The target is Immunity protein 74 from Pelosinus.

Target sequence: MEVIATTSNLRVEIAGRAANIQGEMLIDGFLAYTDTMKYWEPPYESIQIEERIKAELIRCLIKETKNSNFKIRFN

Starting binder sequence: LAALRRRANGVEPIMFIRDGKQYEAYLAVKRDGDRYRATIEDEDGNVRTADLPSEADAYRYARAAAREFLQ

Backbone model:
Amino acid sequence: MEVIATTSNLRVEIAGRAANIQGEMLIDGFLAYTDTMKYWEPPYESIQIEERIKAELIRCLIKETKNSNFKIRFN
Amino acid sequence: LAALRRRANGVEPIMFIRDGKQYEAYLAVKRDGDRYRATIEDEDGNVRTADLPSEADAYRYARAAAREFLQ
Repeated sequence: MEVIATTSNLRVEIAGRAANIQGEMLIDGFLAYTDTMKYWEPPYESIQIEERIKAELIRCLIKETKNSNFKIRFN
Repeated sequence: LAALRRRANGVEPIMFIRDGKQYEAYLAVKRDGDRYRATIEDEDGNVRTADLPSEADAYRYARAAAREFLQ
């Protein structure tokens, strides 16, 4: 799993697909907006992110960063 | 983060995370006519610049460059 955060976007790449999650970069991490996780990036933009996959992505992102100086949280 | 202290006029931080490793770089995207100039600076001060046909392509270039910095 690879993550790239900018000031307003979190891009997550997993298993050959990527999702763009809106949010805001903070002094100690990133606050992602859960309701912006809807569709994969091209070429898979016609495929909705399944709720099971969305929940697993959220869990992984929190877990991978909770012990670091850059923590990802969801709103 | 140190990245947030470097946000000035069109320069934004990028945090790249892979396998628990974190890397910070700095991006500026500036429109020049019908093209977009992407400039990315790594933590060591190395600068890469490209002129792209869209803003999306400029961010895609920046992501590719940031990924190389982790290697």

All structures and binding effects described here were predicted by computer, and none was measured.

## Round 1: Phe16Val, Arg60Gln, Arg63Tyr

With Phe16Val, Arg60Gln and Arg63Tyr, the binder ranked above the starting design in predicted binding and became the current lead. In the binder's helix, Arg63 had rested against target Ile4, but close to the like charge of target Arg11. Tyrosine kept the Ile4 contact and reached target Thr6, plausibly relieving that repulsion.

On the binder's first strand, Val16 still touched target Ile4 but lost the phenylalanine's contact with target Glu2. Position 60 had no lasting contact before or after. Binder Ile14, Arg18 and Arg67 gained packing against target Thr6, Glu2 and Ile4, respectively. No single substitution could be credited.

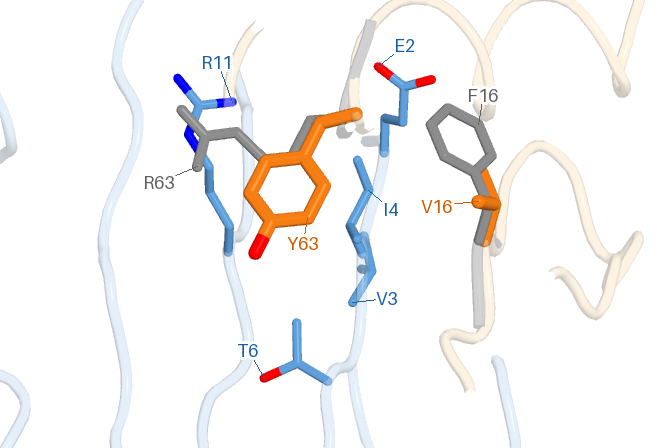
Arg63Tyr and Phe16Val near target Glu2, Ile4, Thr6 and Arg11, with old side chains in gray, new ones in orange and target residues in blue. Throughout, dashed lines are the polar contacts of just the one model drawn; the text goes by what most predictions agree on, which may be fewer bonds.

## Round 2: Ala2Leu, Val16Leu, Tyr26Leu

After Ala2Leu, Val16Leu and Tyr26Leu, predicted binding stayed about level, so the current lead was kept. Binder Leu16 only grazed target Val3 and Ile4, and binder Arg67 stopped packing against Ile4. Loop position 2 lost a faint contact with target Ile27, while position 26 on the second strand remained uninvolved. The leucines added no firm packing.

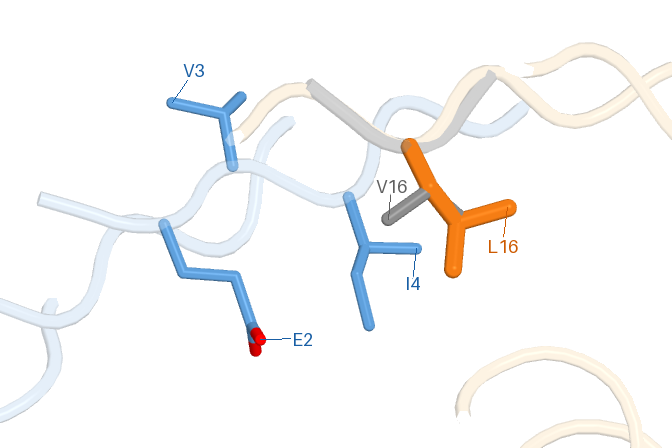
Val16Leu beside target Glu2, Val3 and Ile4.

## Round 3: Leu1Met, Ile17Gln

The Leu1Met and Ile17Gln variant was expected to bind far less tightly than the current lead and was dropped. Binder Ile17 had formed a backbone hydrogen bond with target Val3 and packed against target Val3 and Phe70. Binder Leu1 had touched the same ring and hydrogen bonded to the backbone of target Ile27. The variant could not be placed reliably. A polar glutamine on that hydrophobic patch was a likely cause, though the methionine may have contributed.

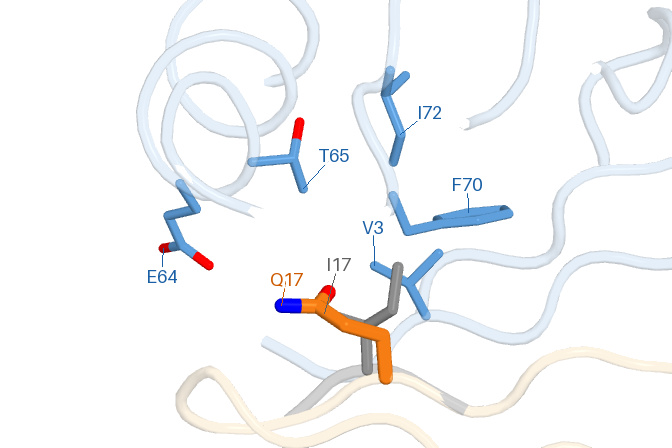
Ile17Gln among target Val3, Thr65, Phe70 and Ile72.

## Round 4: Ile17Val, Tyr63Glu

Bearing Ile17Val and Tyr63Glu, the binder was predicted to bind less strongly, and neither substitution was kept. The modelled complex was too uncertain to show new contacts. Valine is a carbon shorter than isoleucine and may have filled the space by target Val3 and Phe70 less well. Glutamate put a charge where an aromatic ring had covered target Ile4 and Thr6, which could also have been costly.

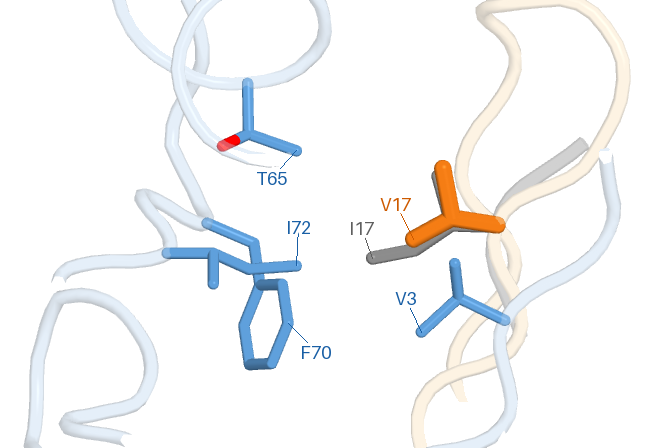
Ile17Val with target Val3, Thr65, Phe70 and Ile72.

## Round 5: Ile17Val, Asp19His

The computed outcome of Ile17Val with Asp19His was a less stable complex, so the current lead stood. Asp19, in a binder loop, had only brushed target Met1 and Glu64, and the variant again gave no dependable binding geometry. Two setbacks sharing Ile17Val suggested that size mattered at position 17 along with hydrophobicity, although valine was never tried alone.

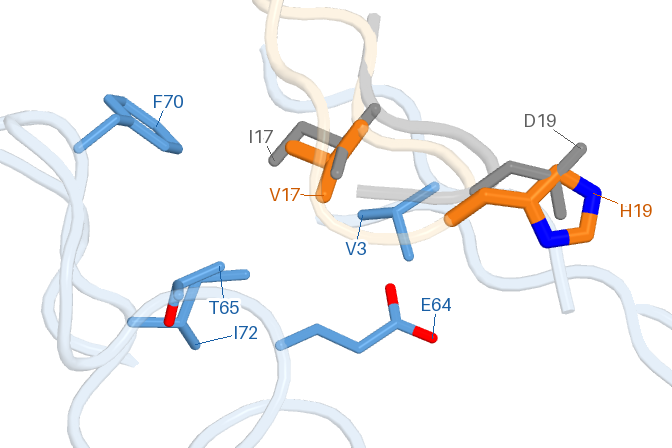
Ile17Val and Asp19His near target Val3, Glu64, Thr65 and Phe70.

## Round 6: Thr49Ser

With Thr49Ser, the binder ranked alongside the current lead in predicted binding, and threonine stayed. Neither side chain at this site on the fourth strand made lasting contact with the target, so removing a methyl group probably had little bearing on the interface.

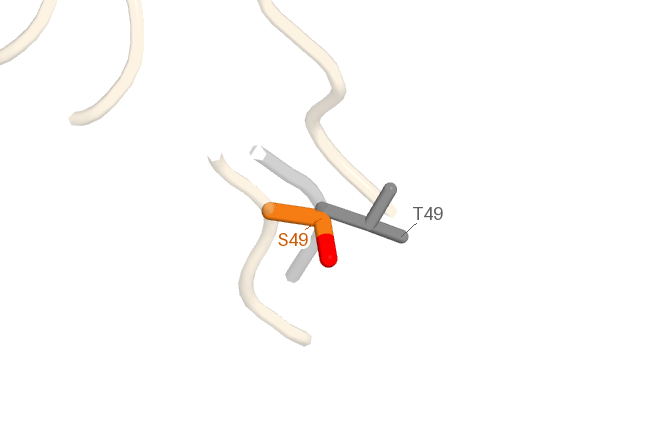
Thr49Ser, with no target residue close enough to draw.

## Round 7: Leu1Tyr, Ile14Leu, Met15Tyr

After Leu1Tyr, Ile14Leu and Met15Tyr, predicted binding went down, and the set was discarded. Binder Met15 had paired its backbone with target Ala5 and, like binder Leu1, leaned on target Phe70. Binder Ile14 had touched target Thr6. The tyrosines may have crowded the phenylalanine, and leucine favors strands less than isoleucine does, but without a trustworthy model of the complex these remained guesses.

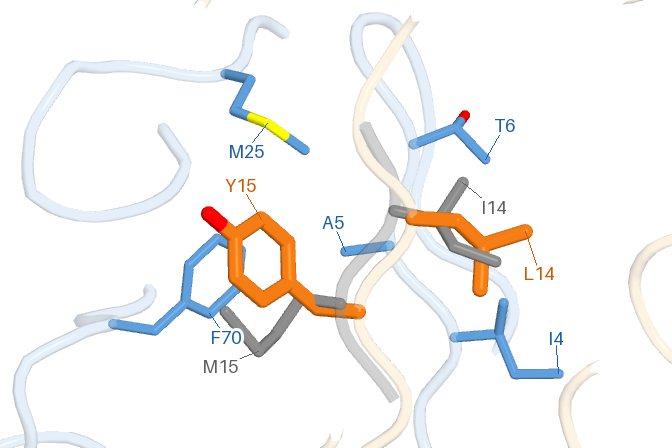
Met15Tyr and Ile14Leu near target Ala5, Thr6, Met25 and Phe70.

## Round 8: Arg18Phe, Tyr63Leu

The Arg18Phe and Tyr63Leu variant was expected to bind about as well as the current lead and was not adopted. Binder Phe18 still lay against target Glu2 but could not form the arginine's salt bridge. Binder Leu63 only skimmed target Ile4 and lost target Thr6. Meanwhile, binder Arg67 no longer sat near target Arg11, so reduced repulsion may have offset those losses.

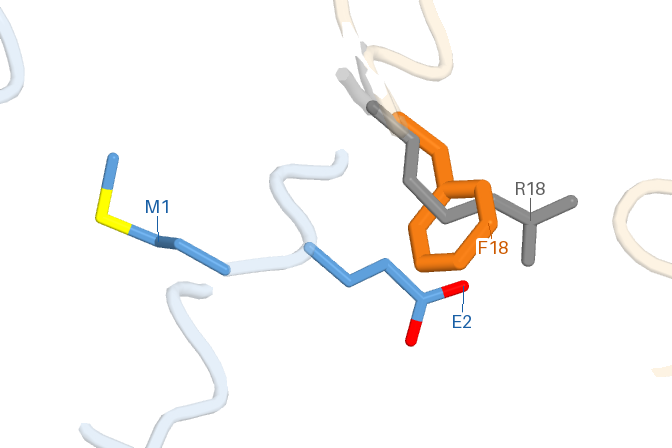
Arg18Phe beside target Met1 and Glu2.

## Round 9: Ala2Lys, Ile17Asn

Carrying Ala2Lys and Ile17Asn, the binder was predicted to bind far less strongly, and both were rejected. No credible docked arrangement emerged. Binder Ala2 had hardly reached target Ile27, which made the asparagine the stronger suspect. As in round 3, a polar amide had replaced the hydrocarbon facing target Val3 and Phe70.

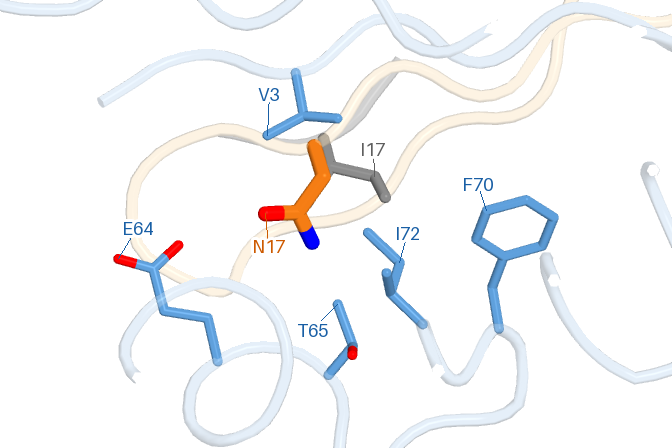
Ile17Asn among target Val3, Thr65, Phe70 and Ile72.

## Round 10: Pro13Val, Arg67Tyr

Pro13Val with Arg67Tyr left the computed stability of the complex about the same, and the current lead remained. Binder Val13 exchanged proline's packing against target Thr7 for glancing contacts with target Ala5, Thr6 and Met25.

Binder Arg67 had been in mixed surroundings, forming salt bridges with target Glu2 and Glu13 while lying near target Arg11. Tyrosine removed both attraction and repulsion and lay over target Glu2, Val3 and Ile4, while binder Tyr63 gained contact with target Arg11. The gains and losses may have cancelled.

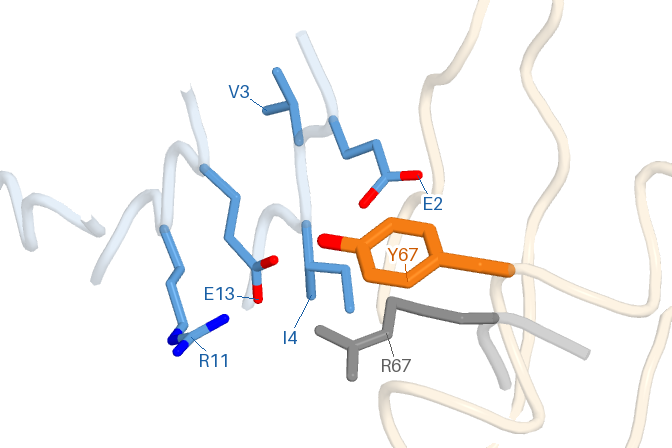
Arg67Tyr facing target Glu2, Val3, Ile4, Arg11 and Glu13.

## Round 11: Leu1Gln, Thr39Ile, Gln60Glu

With Leu1Gln, Thr39Ile and Gln60Glu, the binder was predicted to rank level with the current lead, and none was carried forward. Binder Gln1 lost the leucine's contacts with target Ile27 and Phe70, while binder Glu60 gained a salt bridge with target Arg11. Position 39 on the third strand stayed out of the interface. Either the bridge compensated, or Leu1 was fairly dispensable.

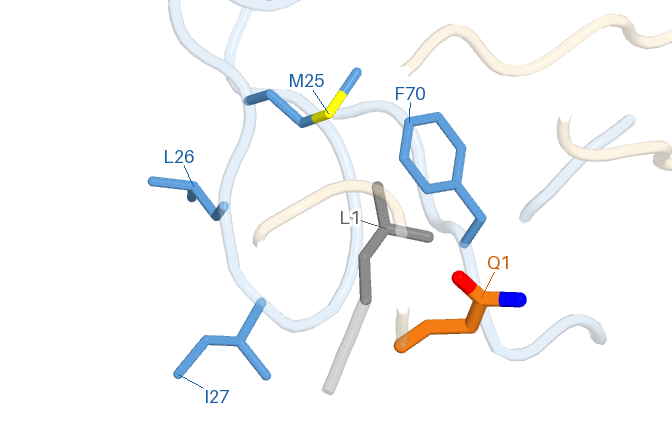
Leu1Gln near target Met25, Leu26, Ile27 and Phe70.

## Round 12: Val11Pro, Arg67Ile

After Val11Pro and Arg67Ile, predicted binding went up, and this variant became the current lead. Binder Ile67 kept the packing against target Glu2 and Ile4 while shedding both the salt bridges and the like charge near target Arg11. Elsewhere, binder Ile17 reached target Thr65, and binder Asp19 and Gly20 made backbone hydrogen bonds to target Glu64.

Binder Pro11 made no stable target contact, but it may have stiffened its loop. The substitutions could not be separated, though the salt bridges at position 67 appeared expendable.

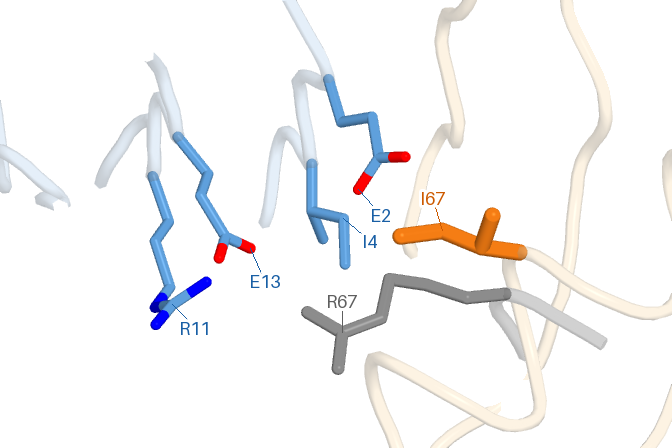
Arg67Ile facing target Glu2, Ile4, Arg11 and Glu13.

## Round 13: Gln22His, Tyr63Gln

The Gln22His and Tyr63Gln variant was expected to bind less tightly than the current lead and was set aside. On the binder's second strand, Gln22 had hydrogen bonded to target Ser68 and the backbone of target Phe70. Histidine still packed against that phenylalanine but bonded to target Asn69 instead. Binder Gln63 retained target Ile4 and lost the tyrosine's contact with target Arg11. The altered hydrogen bonds, the missing aromatic surface or both could have been responsible.

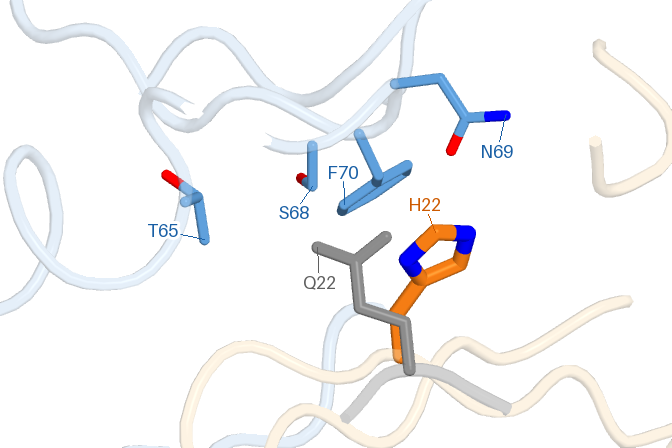
Gln22His beside target Thr65, Ser68, Asn69 and Phe70.

## Round 14: Tyr26Leu

Bearing Tyr26Leu alone, the binder bound with essentially unchanged predicted strength, so tyrosine was retained. Neither residue engaged the target in a lasting way, in agreement with round 2.

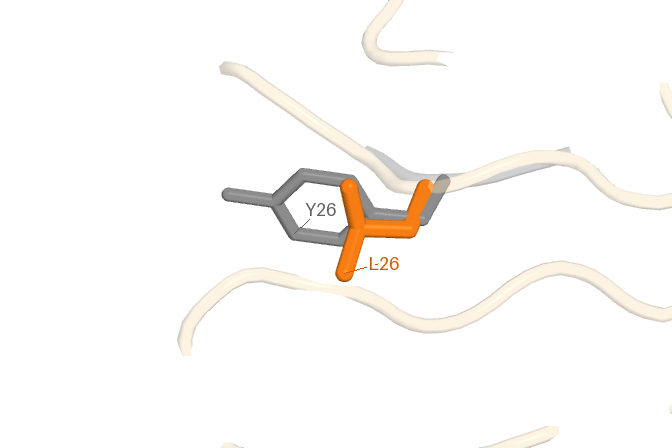
Tyr26Leu, with no target residue within drawing distance.

## Round 15: Asp42Leu

The computed outcome of Asp42Leu was a more stable complex, making this the current lead. The contacts did not explain it. Position 42 on the third strand had no persistent target contact in either form. Binder Ile17 even lost target Thr65, and binder Gln22 lost its hydrogen bond and packing with target Phe70. An effect on the binder's own fold was possible, since leucine generally suits a strand better than aspartate.

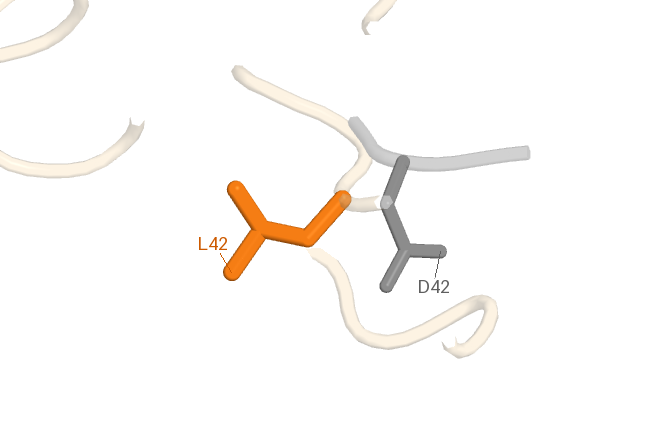
Asp42Leu, with no target residue near enough to show.

## Round 16: Val16Leu, Ala62Ile

With Val16Leu and Ala62Ile, the binder ranked above the current lead in predicted binding and replaced it. Binder Leu16 packed against target Ile4, as valine had, while Ile62 in the binder's helix made no regular target contact. Binder Ala66 now touched target Ile4 and binder Ile14 no longer did. Binder Gln22 also recovered its hydrogen bond and packing with target Phe70. Together, these shifts suggested that strand and helix had settled differently against the target.

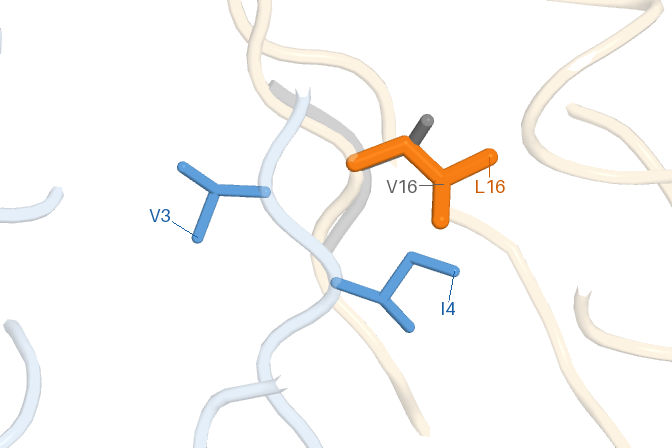
Val16Leu beside target Val3 and Ile4.

## Round 17: Leu16Val

After the reversal Leu16Val, predicted binding fell sharply, so leucine stayed. Binder Val16 only brushed target Val3 and Ile4. The contacts just gained by binder Gln22 and Ala66 disappeared, and binder Ile14 returned to target Ile4.

This isolated Leu16 as important in this background. Yet valine had served in earlier leads, and leucine had brought no gain as part of round 2. Ile62, or another intervening substitution, may have changed the packing so that the longer side chain was needed.

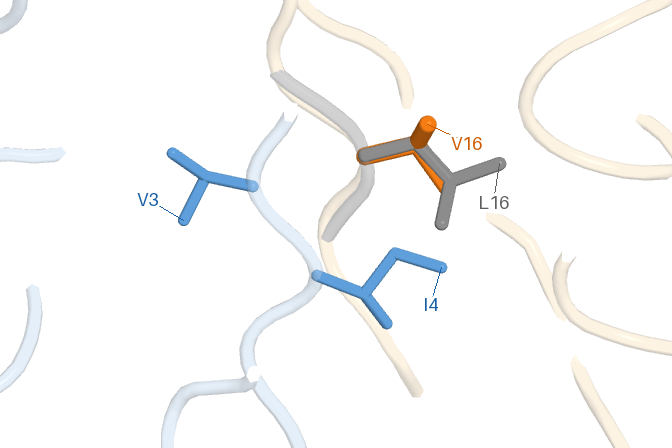
Leu16Val beside target Val3 and Ile4.

## Round 18: Pro13Tyr, Ile14Val, Arg18Trp

The Pro13Tyr, Ile14Val and Arg18Trp variant was expected to bind far less tightly than the current lead and was not kept. Along the binder's first strand, Pro13 had touched target Thr7, Ile14 had covered target Ala5 and Thr6, and Arg18 had formed a salt bridge with target Glu2. Bulky rings at both ends of this stretch might have disturbed strand pairing, but the variant's placement was too uncertain to tell.

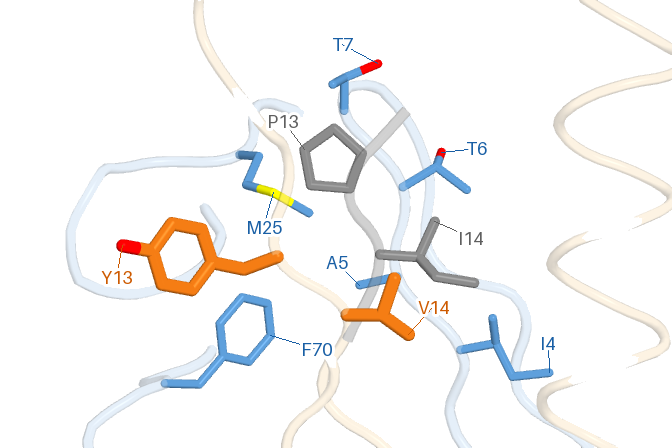
Ile14Val and Pro13Tyr near target Ala5, Thr6, Thr7 and Met25.

## The final design

The best design came from round 16 and ranked far above the start in predicted binding, with a confidently modelled interface. Relative to the start, it carried Val11Pro, Phe16Leu, Asp42Leu, Arg60Gln, Ala62Ile, Arg63Tyr and Arg67Ile.

Final binder sequence: LAALRRRANGPEPIMLIRDGKQYEAYLAVKRDGDRYRATIELEDGNVRTADLPSEADAYQYIYAAAIEFLQ

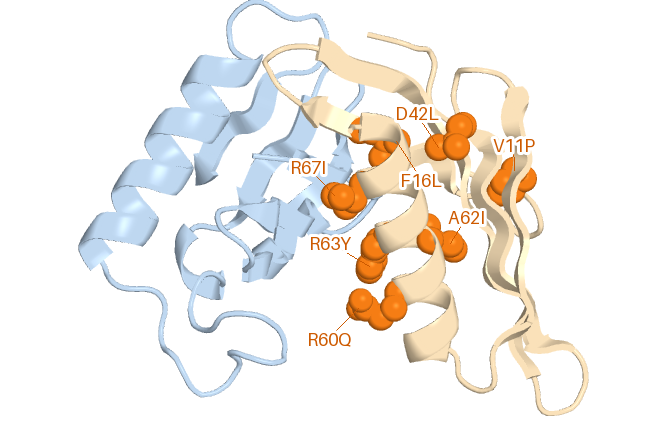
The whole final complex, with the target in pale blue, the binder in pale orange and side chains that differ from the start as orange spheres.

## What the predictions favored

The predictions favored a binder strand paired with the target's first strand, with binder Met15 and Ile17 hydrogen bonding to the backbone of target Ala5 and Val3 and both packing against target Phe70. Position 17 did best with hydrophobic isoleucine, and in the final background position 16 needed leucine's reach to target Ile4. Around this center, binder Pro13 and Ile14 covered target Ala5 through Thr7, binder Arg18 paired with target Glu2, and binder Gln22 hydrogen bonded to target Ser68 and Phe70.

On the binder's helix, the favored designs had uncharged packing residues in place of arginines, with Tyr63 against target Ile4 and Arg11, and Ile67 against target Glu2 and Glu13. Binder Leu42 helped without any lasting target contact.

The clearest things to avoid were a polar residue at position 17 and valine at position 16 in the final background. Judging from combined substitutions only, the predictions also argued against shortening Ile17, putting glutamate or glutamine at position 63, and loading the first strand with bulky aromatics at positions 13 and 15.